The target was bacterial ribose 5-phosphate isomerase B.

Target sequence: MTAETIAIASDHAGYDLKASLKEMLEGEGRAVLDLGTDGRESVDYPDFADVIAAALKDGRAQRGILICGTGIGISIAANRHRHVRAALCHDITTARLSRQHNDANVLVLGARTTGIEVARDCAATFLATPYEGGRHARRVAKLG

Starting minibinder sequence: SKLEKLIRNYEASIESHLEFIEELENDPDPDYNYIRMLKHFVAEAQARLAELRAELAELRARQ

Co-folded model of the target and the binder:
């Protein structure tokens, strides 16, 4: 596995989960590009989807993690960027398949809808799972 | 060790981002908000790297 910097961002609802995931990522030897938010004060989640998208576009990170309350809004915002394939995941199966079949490059989690152990399992699975390519490539290409 | 790998990865990330910031600053129309955000990341990463290096030195001193 090549050295990889993981971009991570959240709104205020995702702040605590983001902190827990950063600890896990560092434990796996991964440098973390934390693009905010920095606390629990109310912020606008689309701004954080935009900064993750910029980090991926510029090659400062190959994959990202985005968190808001349910994950739904930040997923919608992130997918407005054609180079982003953001996958809202709620279990290990969705995290794995998003990588294997869809070459997802951003994992999205809902902090209020996902237990911490499931969220950590999703992040670990997402980052460990290679894209399968092959028959999926033509369809994935239509997204960008 | 995992700590040594983490340190190397932070060192590489910081170096890469400093080089990228320089490229952005030399652009004819710099995106100063993005540059400021990247500089904030680098400062935080440098602080974290210092903590990790101190941790490694402590572990080596106990061997």
């Amino acid at each position: 596995m090549t050295a990889e910097t993981i971009a991570i961002a959240s709104d205020h609802a995702g702040y605590d989960l983001k902190a827990s995931l950063k600890e896990m990522l560092e434990g796996e030897g991964r440098a973390v590009l934390d693009l905010g938010t920095d606390g629990r004060e109310s912020v606008d989640y689309p701004d954080f989807a935009d900064v993750i998208a910029a980090a991926l576009k510029d090659g400062r990170a190959q994959r990202g993690i985005l968190i808001c309350g349910t994950g739904i809004g930040i997923s919608i915002a992130a997918n407005r960027h054609r180079h982003v394939r953001a996958a809202l995941c709620h279990d290990i199966t969705t995290a794995r398949l998003s990588r294997q079949h869809n070459d997802a490059n951003v994992l999205v989690l809902g902090a209020r809808t996902t237990g911490i152990e499931v969220a950590r399992d999703c992040a670990a699975t997402f980052l460990a799972t290679p894209y399968e390519g092959g028959r999926h490539a033509r369809r994935v290409a239509k997204l960008g | 060790s995992k700590l040594e790998k983490l340190i190397r990865n932070y060192e590489a990330s910081i170096e890469s981002h400093l080089e990228f910031i320089e490229e952005l600053e030399n652009d004819p129309d710099p995106d100063y908000n993005y540059i400021r955000m990247l500089k904030h990341f680098v400062a935080e990463a440098q602080a974290r790297l210092a903590e990790l290096r101190a941790e490694l030195a402590e572990l080596r001193a106990r061997q």

Every structure and every effect on binding described here was predicted by computation, and none was measured in a laboratory.

Introducing Y34F into the starting binder decreased its predicted affinity for the target. The swap removed the hydroxyl from Tyr34, on the binder's second helix, and kept the ring. Neither version could be placed reliably on the target, so no contact explained the difference, and Tyr34 stayed.

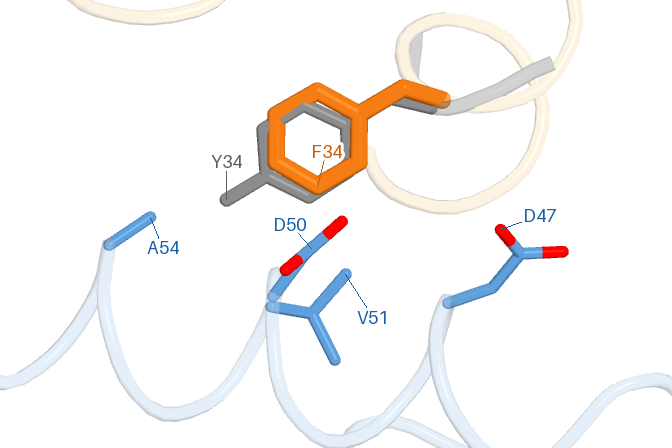
Y34F near target Asp47, Asp50, Val51 and Ala54, with the old binder laid onto the new pose, the old side chain gray, the new one orange and target residues blue. Throughout, dashed lines are the polar contacts of just the one model drawn; some don't hold up in repeat predictions, and the text doesn't count them.

H17W left the starting design a weaker binder in the prediction. It put a larger, more hydrophobic ring in place of His17 on the first helix. The binding mode was again uncertain before and after, leaving no contacts to interpret, and the swap was dropped.

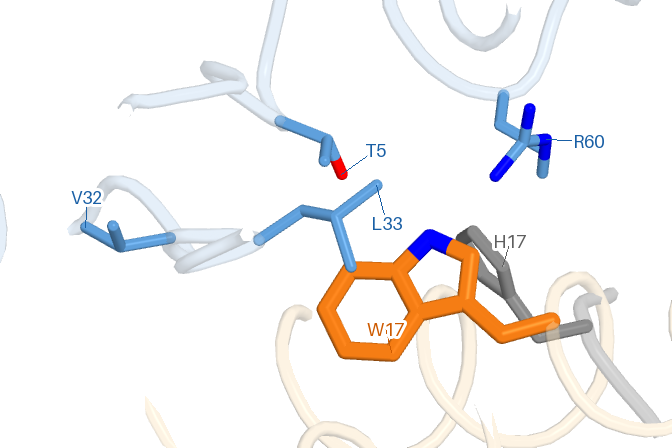
H17W beside target Thr5, Val32, Leu33 and Arg60.

The F41A variant was set against the starting design, and its predicted binding was far superior. With Phe41 on the second helix, the binder had no dependable placement. With alanine it settled into a defined one, in which Ala41 rested against target Leu33 and Leu35. A methyl group can cover such hydrophobic side chains at close range, whereas the phenyl ring had probably held the helix too far away. This variant became the best design so far.

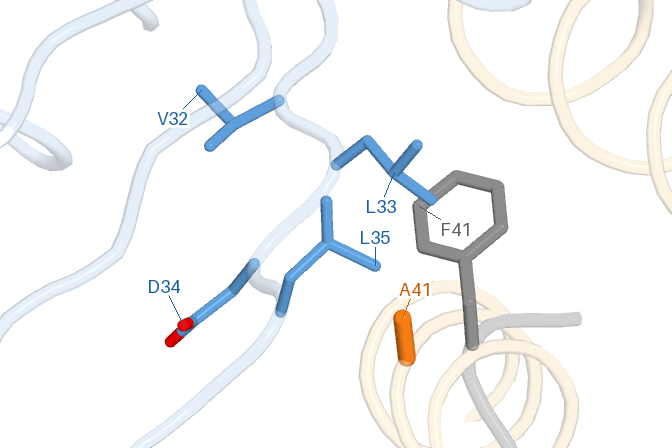
F41A beside target Val32, Leu33, Asp34 and Leu35.

Introducing N9G into that design greatly decreased its computed affinity. Asn9, on the first helix, had lain against target Ala3 and hydrogen-bonded to the backbone of target Gly29. Glycine only grazed target Ala31. The missing side chain could account for the loss, although glycine's tendency to loosen helices may have contributed. Asn9 was kept.

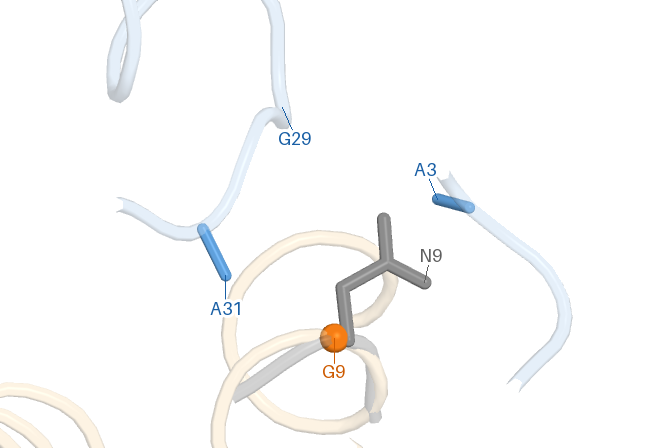
N9G with target Ala3, Gly29 and Ala31.

A41L made the design a much weaker binder in the model. Where Ala41 had met target Leu33 and Leu35, leucine lay against the acidic target residues Asp34 and Asp38. The whole binder shifted, breaking the hydrogen bonds from its Ser13 to target Thr5 and from its Ser16 to target Arg60. Extra bulk on the second helix thus appeared to disturb contacts on the first, and alanine stayed.

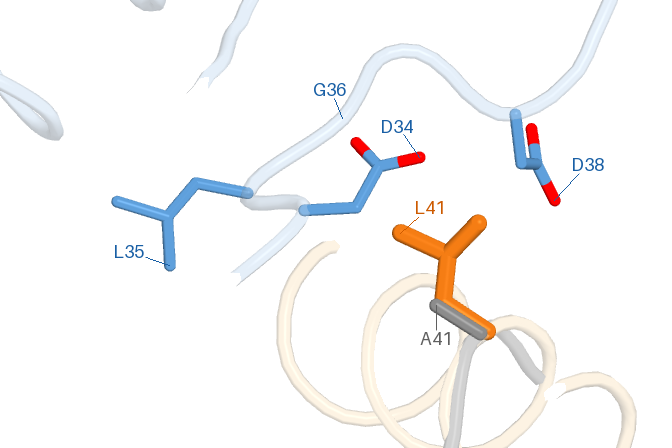
A41L near target Asp34, Leu35, Gly36 and Asp38, with the old binder superimposed on the new pose.

Compared with the best design so far, the A41K variant showed far inferior predicted binding. Alanine's fit against target Leu33 and Leu35 gave way to a complex with no reliable arrangement. Lysine might have seemed a good partner for the target's nearby aspartates, but phenylalanine, leucine and lysine had all fared much worse than alanine. That suggested a limit on size at position 41, whatever the chemistry.

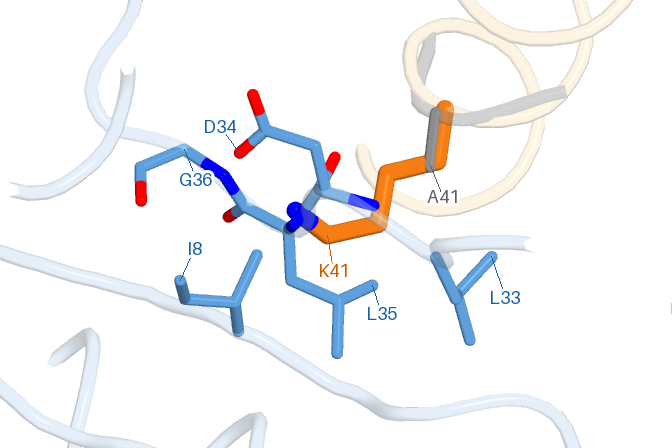
A41K laid onto the earlier design's pose, near target Ile8, Leu33, Asp34 and Leu35.

Introducing Y10F sharply decreased the binder's predicted affinity. Tyr10, on the first helix, had packed against target Glu26 and Ala31 while hydrogen-bonding to that glutamate. With phenylalanine, the model could no longer place the binder with confidence. Because the two residues differ only by a hydroxyl, this was good evidence that the hydrogen bond helped to position the binder. Tyr10 was retained.

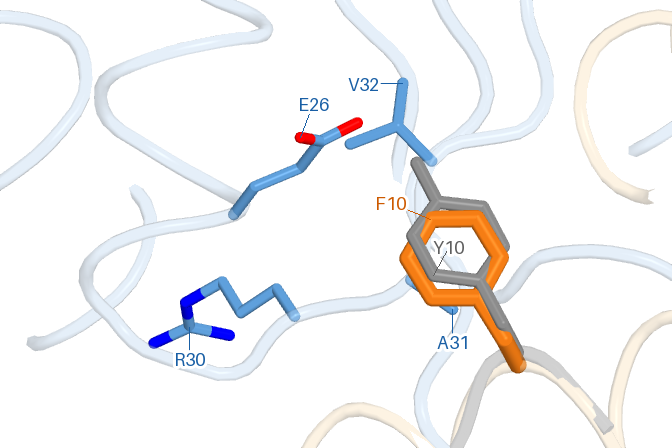
Y10F beside target Glu26, Arg30, Ala31 and Val32.

L6F left the design a far weaker predicted binder. Leu6, a helical turn before binder Tyr10, had nestled against target Glu26 and Gly29, whereas the phenylalanine variant had no trustworthy placement. Both side chains are hydrophobic, so the likelier problem was the size and shape of the rigid ring. Leucine stayed.

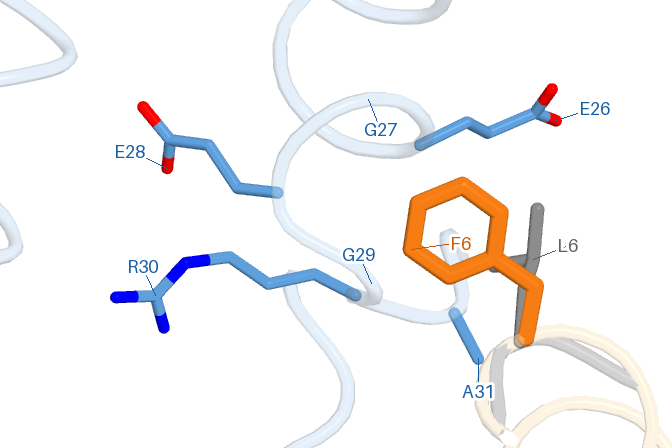
L6F laid onto the earlier design's pose, along the target stretch from Glu26 to Ala31.

The L38I variant was set against the best design so far, and its computed binding was about the same. Leu38, on the second helix, had packed against target Leu33, while isoleucine only brushed target Leu33 and Leu35. Elsewhere, binder Ser13 gained packing against target Thr5 and binder Glu23 formed a salt bridge with target Arg60, but binder Glu44 lost its salt bridge to target Lys22. The gains and losses may have cancelled, and the swap was not carried forward.

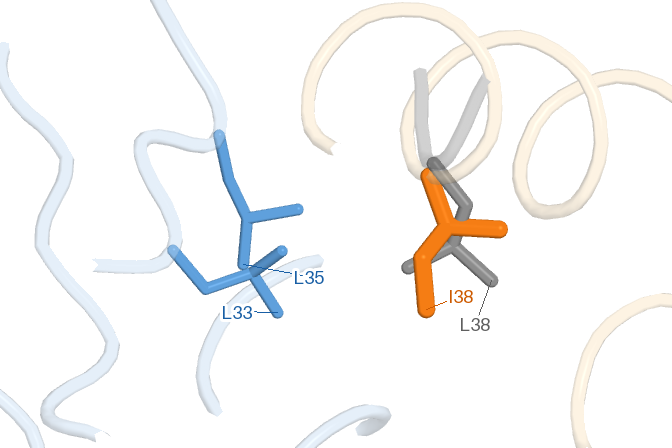
L38I with target Leu33 and Leu35.

Putting Y10V into the binder greatly lowered its modelled affinity. Valine is short and branched, with neither the ring that had lain against target Glu26 and Ala31 nor a hydroxyl to offer the glutamate. No clear binding mode emerged, which was consistent with a need for tyrosine's reach and polar tip.

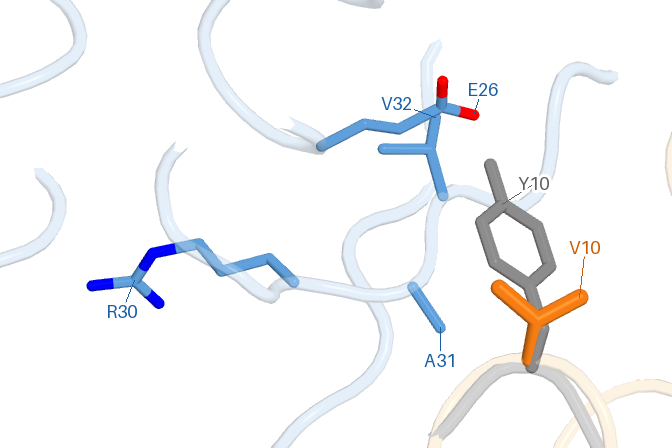
Y10V beside target Glu26, Arg30, Ala31 and Val32.

Y10R made the design a much weaker binder by prediction. Arginine could in principle have replaced tyrosine's hydrogen bond to target Glu26 with a salt bridge, yet the variant found no convincing position on the target. An opposite charge on a flexible chain was apparently no substitute for a hydroxyl held on a rigid ring, and Tyr10 remained.

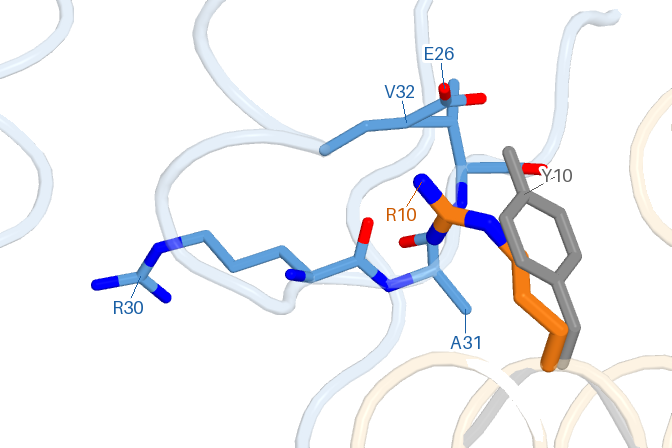
Y10R laid onto the earlier design's pose, near target Glu26, Arg30, Ala31 and Val32.

When the N9W variant was compared with the best design so far, its predicted binding was far inferior. Asn9 had touched target Ala3 and bonded to the backbone of target Gly29, but with tryptophan the binder's placement became uncertain. Since removing this side chain and enlarging it had both been costly, a compact polar group seemed the best match for these target loops.

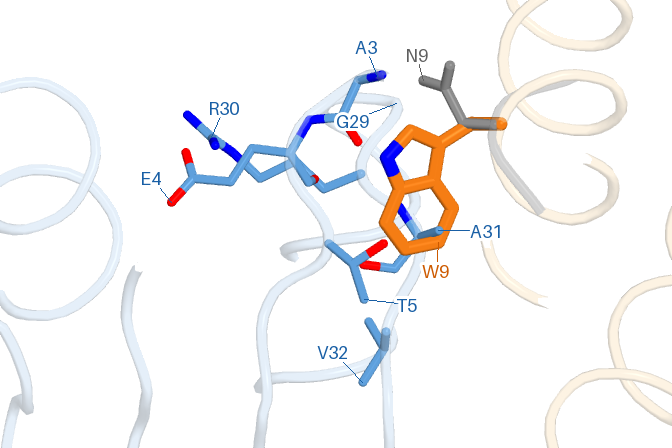
N9W laid onto the earlier design's pose, near target Ala3, Thr5, Gly29 and Ala31.

Introducing H17W into the binder, which now carried F41A, increased its predicted affinity. His17 had contacted target Leu33 and Arg60 and hydrogen-bonded to the arginine. Tryptophan instead spread across target Thr5, Val32 and Leu33, a largely nonpolar surface suited to its broad ring. Binder Tyr10 and Tyr34 gained hydrogen bonds to the target backbone at Val32 and Ala55, respectively. Binder Glu23 also gained a salt bridge to target Arg60, while the one between binder Glu44 and target Lys22 disappeared.

The same swap had hurt the starting design, so its value depended on position 41. Probably the larger ring could help only once Ala41 allowed the binder to seat itself. H17W/F41A became the best design so far.

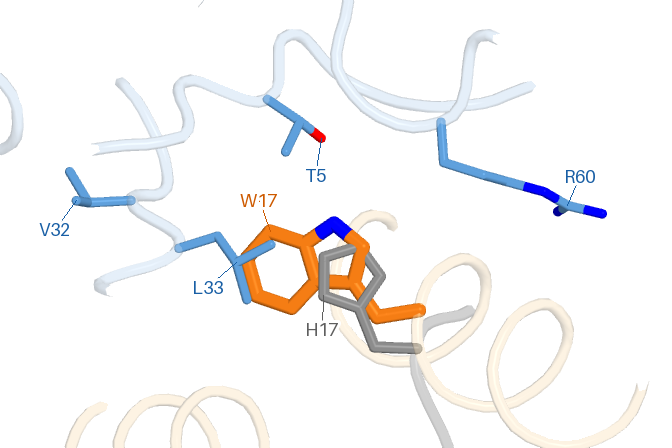
H17W with target Thr5, Val32, Leu33 and Arg60.

Y34M left that design a stronger binder in the prediction. Tyr34 had packed against target Val51 and Ala54 and hydrogen-bonded to the backbone of target Ala55. Methionine gave up that bond and lay along Asp50, Val51 and Ala54 of the target helix. New packing also appeared between binder Ser13, Trp17 and Phe20 and target Thr5, Ala61 and Ala54, respectively, although binder Arg48 no longer packed against target Glu26.

A flexible nonpolar chain may have let the surfaces fit more closely than a ring did. Simply removing the hydroxyl had not helped, though Y34F was tested only in the starting design. Met34 was carried forward with Trp17 and Ala41.

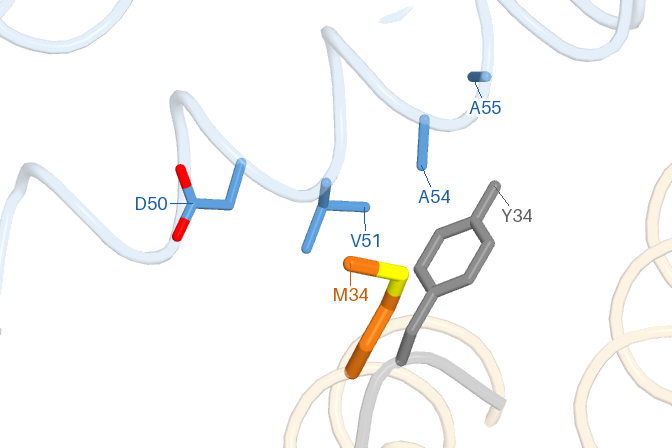
Y34M beside target Asp50, Val51, Ala54 and Ala55.

The Y10N variant was set against this new best design so far, and its modelled binding was far inferior. Tyrosine's contacts with target Glu26, Ala31 and Val32 were replaced by a hydrogen bond to the backbone of target Gly29, and the binder shifted. Its Asn9 lost its own bond to Gly29, its Leu6 left target Glu26, and its Ser16 lost a hydrogen bond to target Arg60. Binder Trp17 picked up contacts with target Ala31 and the Arg60 backbone, as did binder Phe20 with target Gly59, but these evidently did not compensate. The swap was discarded.

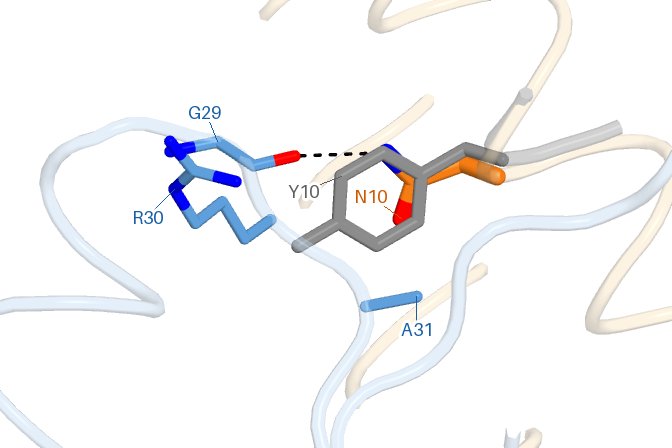
Y10N near target Gly29, Arg30 and Ala31, with the old binder superimposed on the new pose.

Introducing Y10T decreased the binder's predicted affinity. Threonine made only glancing contact with target Ala31, without tyrosine's hydrogen bonds to target Glu26 and the Val32 backbone. Its hydroxyl presumably sat too close to the helix to reach them. The penalty was smaller than for the other swaps here, for reasons the contacts did not reveal, and Tyr10 stayed.

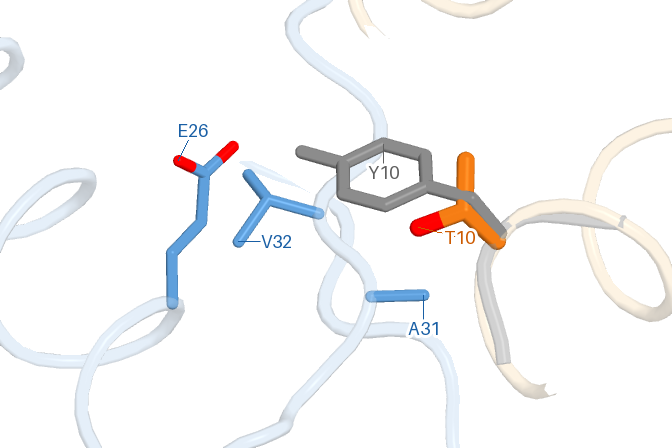
Y10T with target Glu26, Ala31 and Val32.

E19D left the design about as good a binder as before in the model. Glu19, on the first helix, had formed a salt bridge with target Arg60, which the shorter aspartate scarcely reached. Binder Met34 also lost its contact with target Asp50. The salt bridge seemed dispensable, perhaps because other binder residues also engaged Arg60. With no gain from the swap, Glu19 was kept.

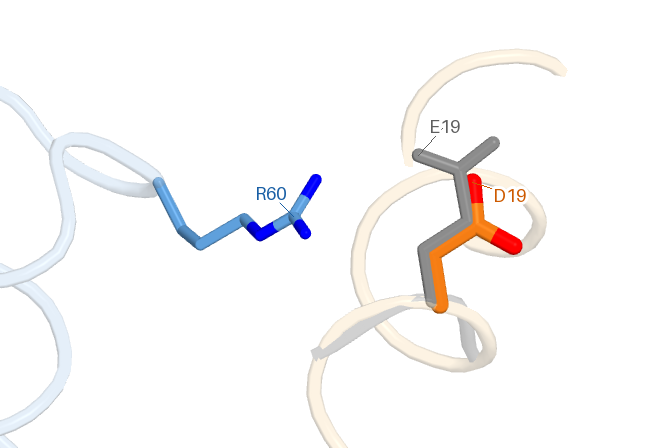
E19D beside target Arg60.

Set against the best design so far, the N33L variant was essentially indistinguishable in predicted binding. Asn33, on the second helix, had hydrogen-bonded to target Asp47, and leucine leaned against the same residue instead. Either kind of contact apparently served, and asparagine was retained.

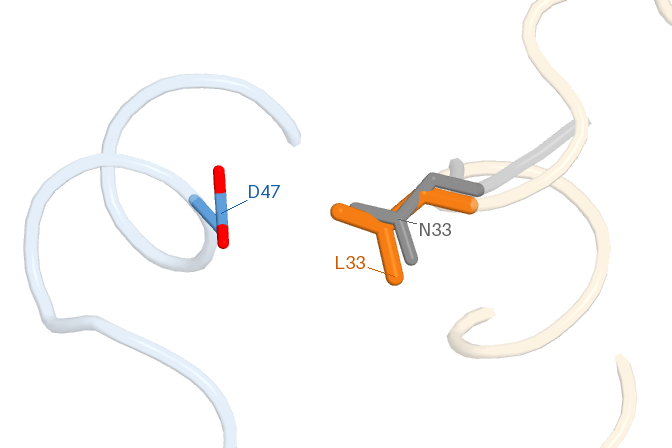
N33L beside target Asp47.

The best design overall was H17W/Y34M/F41A, which had a confidently modelled interface and was predicted to bind far better than the start.

Final sequence: SKLEKLIRNYEASIESWLEFIEELENDPDPDYNMIRMLKHAVAEAQARLAELRAELAELRARQ

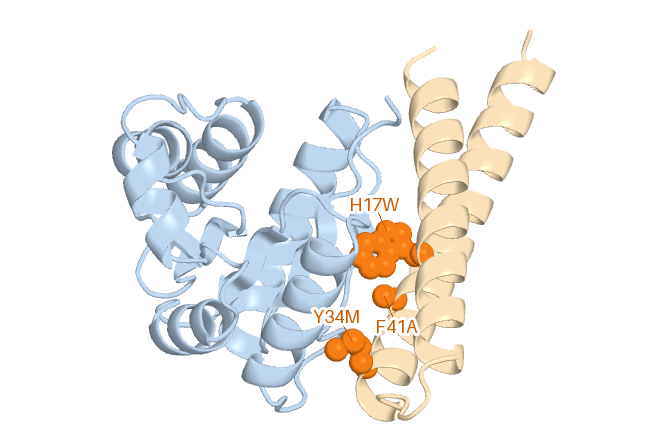
The whole final complex, with the target pale blue, the binder pale orange and the side chains that differ from the start shown as orange spheres.

Taken together, the predictions favored a binder with a closely fitted hydrophobic center. That meant a very small side chain at position 41 against target Leu33 and Leu35 and, once that was present, tryptophan at 17, which in the final complex touched target Thr5, Leu33, Ala55, Arg60 and Ala61. A flexible methionine at 34 suited the target helix around Val51 and Ala54. Binder Phe20, Met37 and Leu38 also packed against that helix, although the first two were never varied.

Around this center, the predictions favored polar groups with a particular reach. Binder Tyr10 bonded to target Glu26 and the Val32 backbone, and no replacement matched it. Binder Asn9 bonded to the backbone of target Gly29, with binder Leu6 packed alongside, while the unvaried binder Ser13 and Ser16 bonded to target Thr5 and Arg60, respectively. Binder positions 19, 33 and 38 tolerated the swap tried at each. The changes to avoid, by these predictions, were added bulk at 41, large rings at 6 or 9, glycine at 9, and the loss of tyrosine at 10.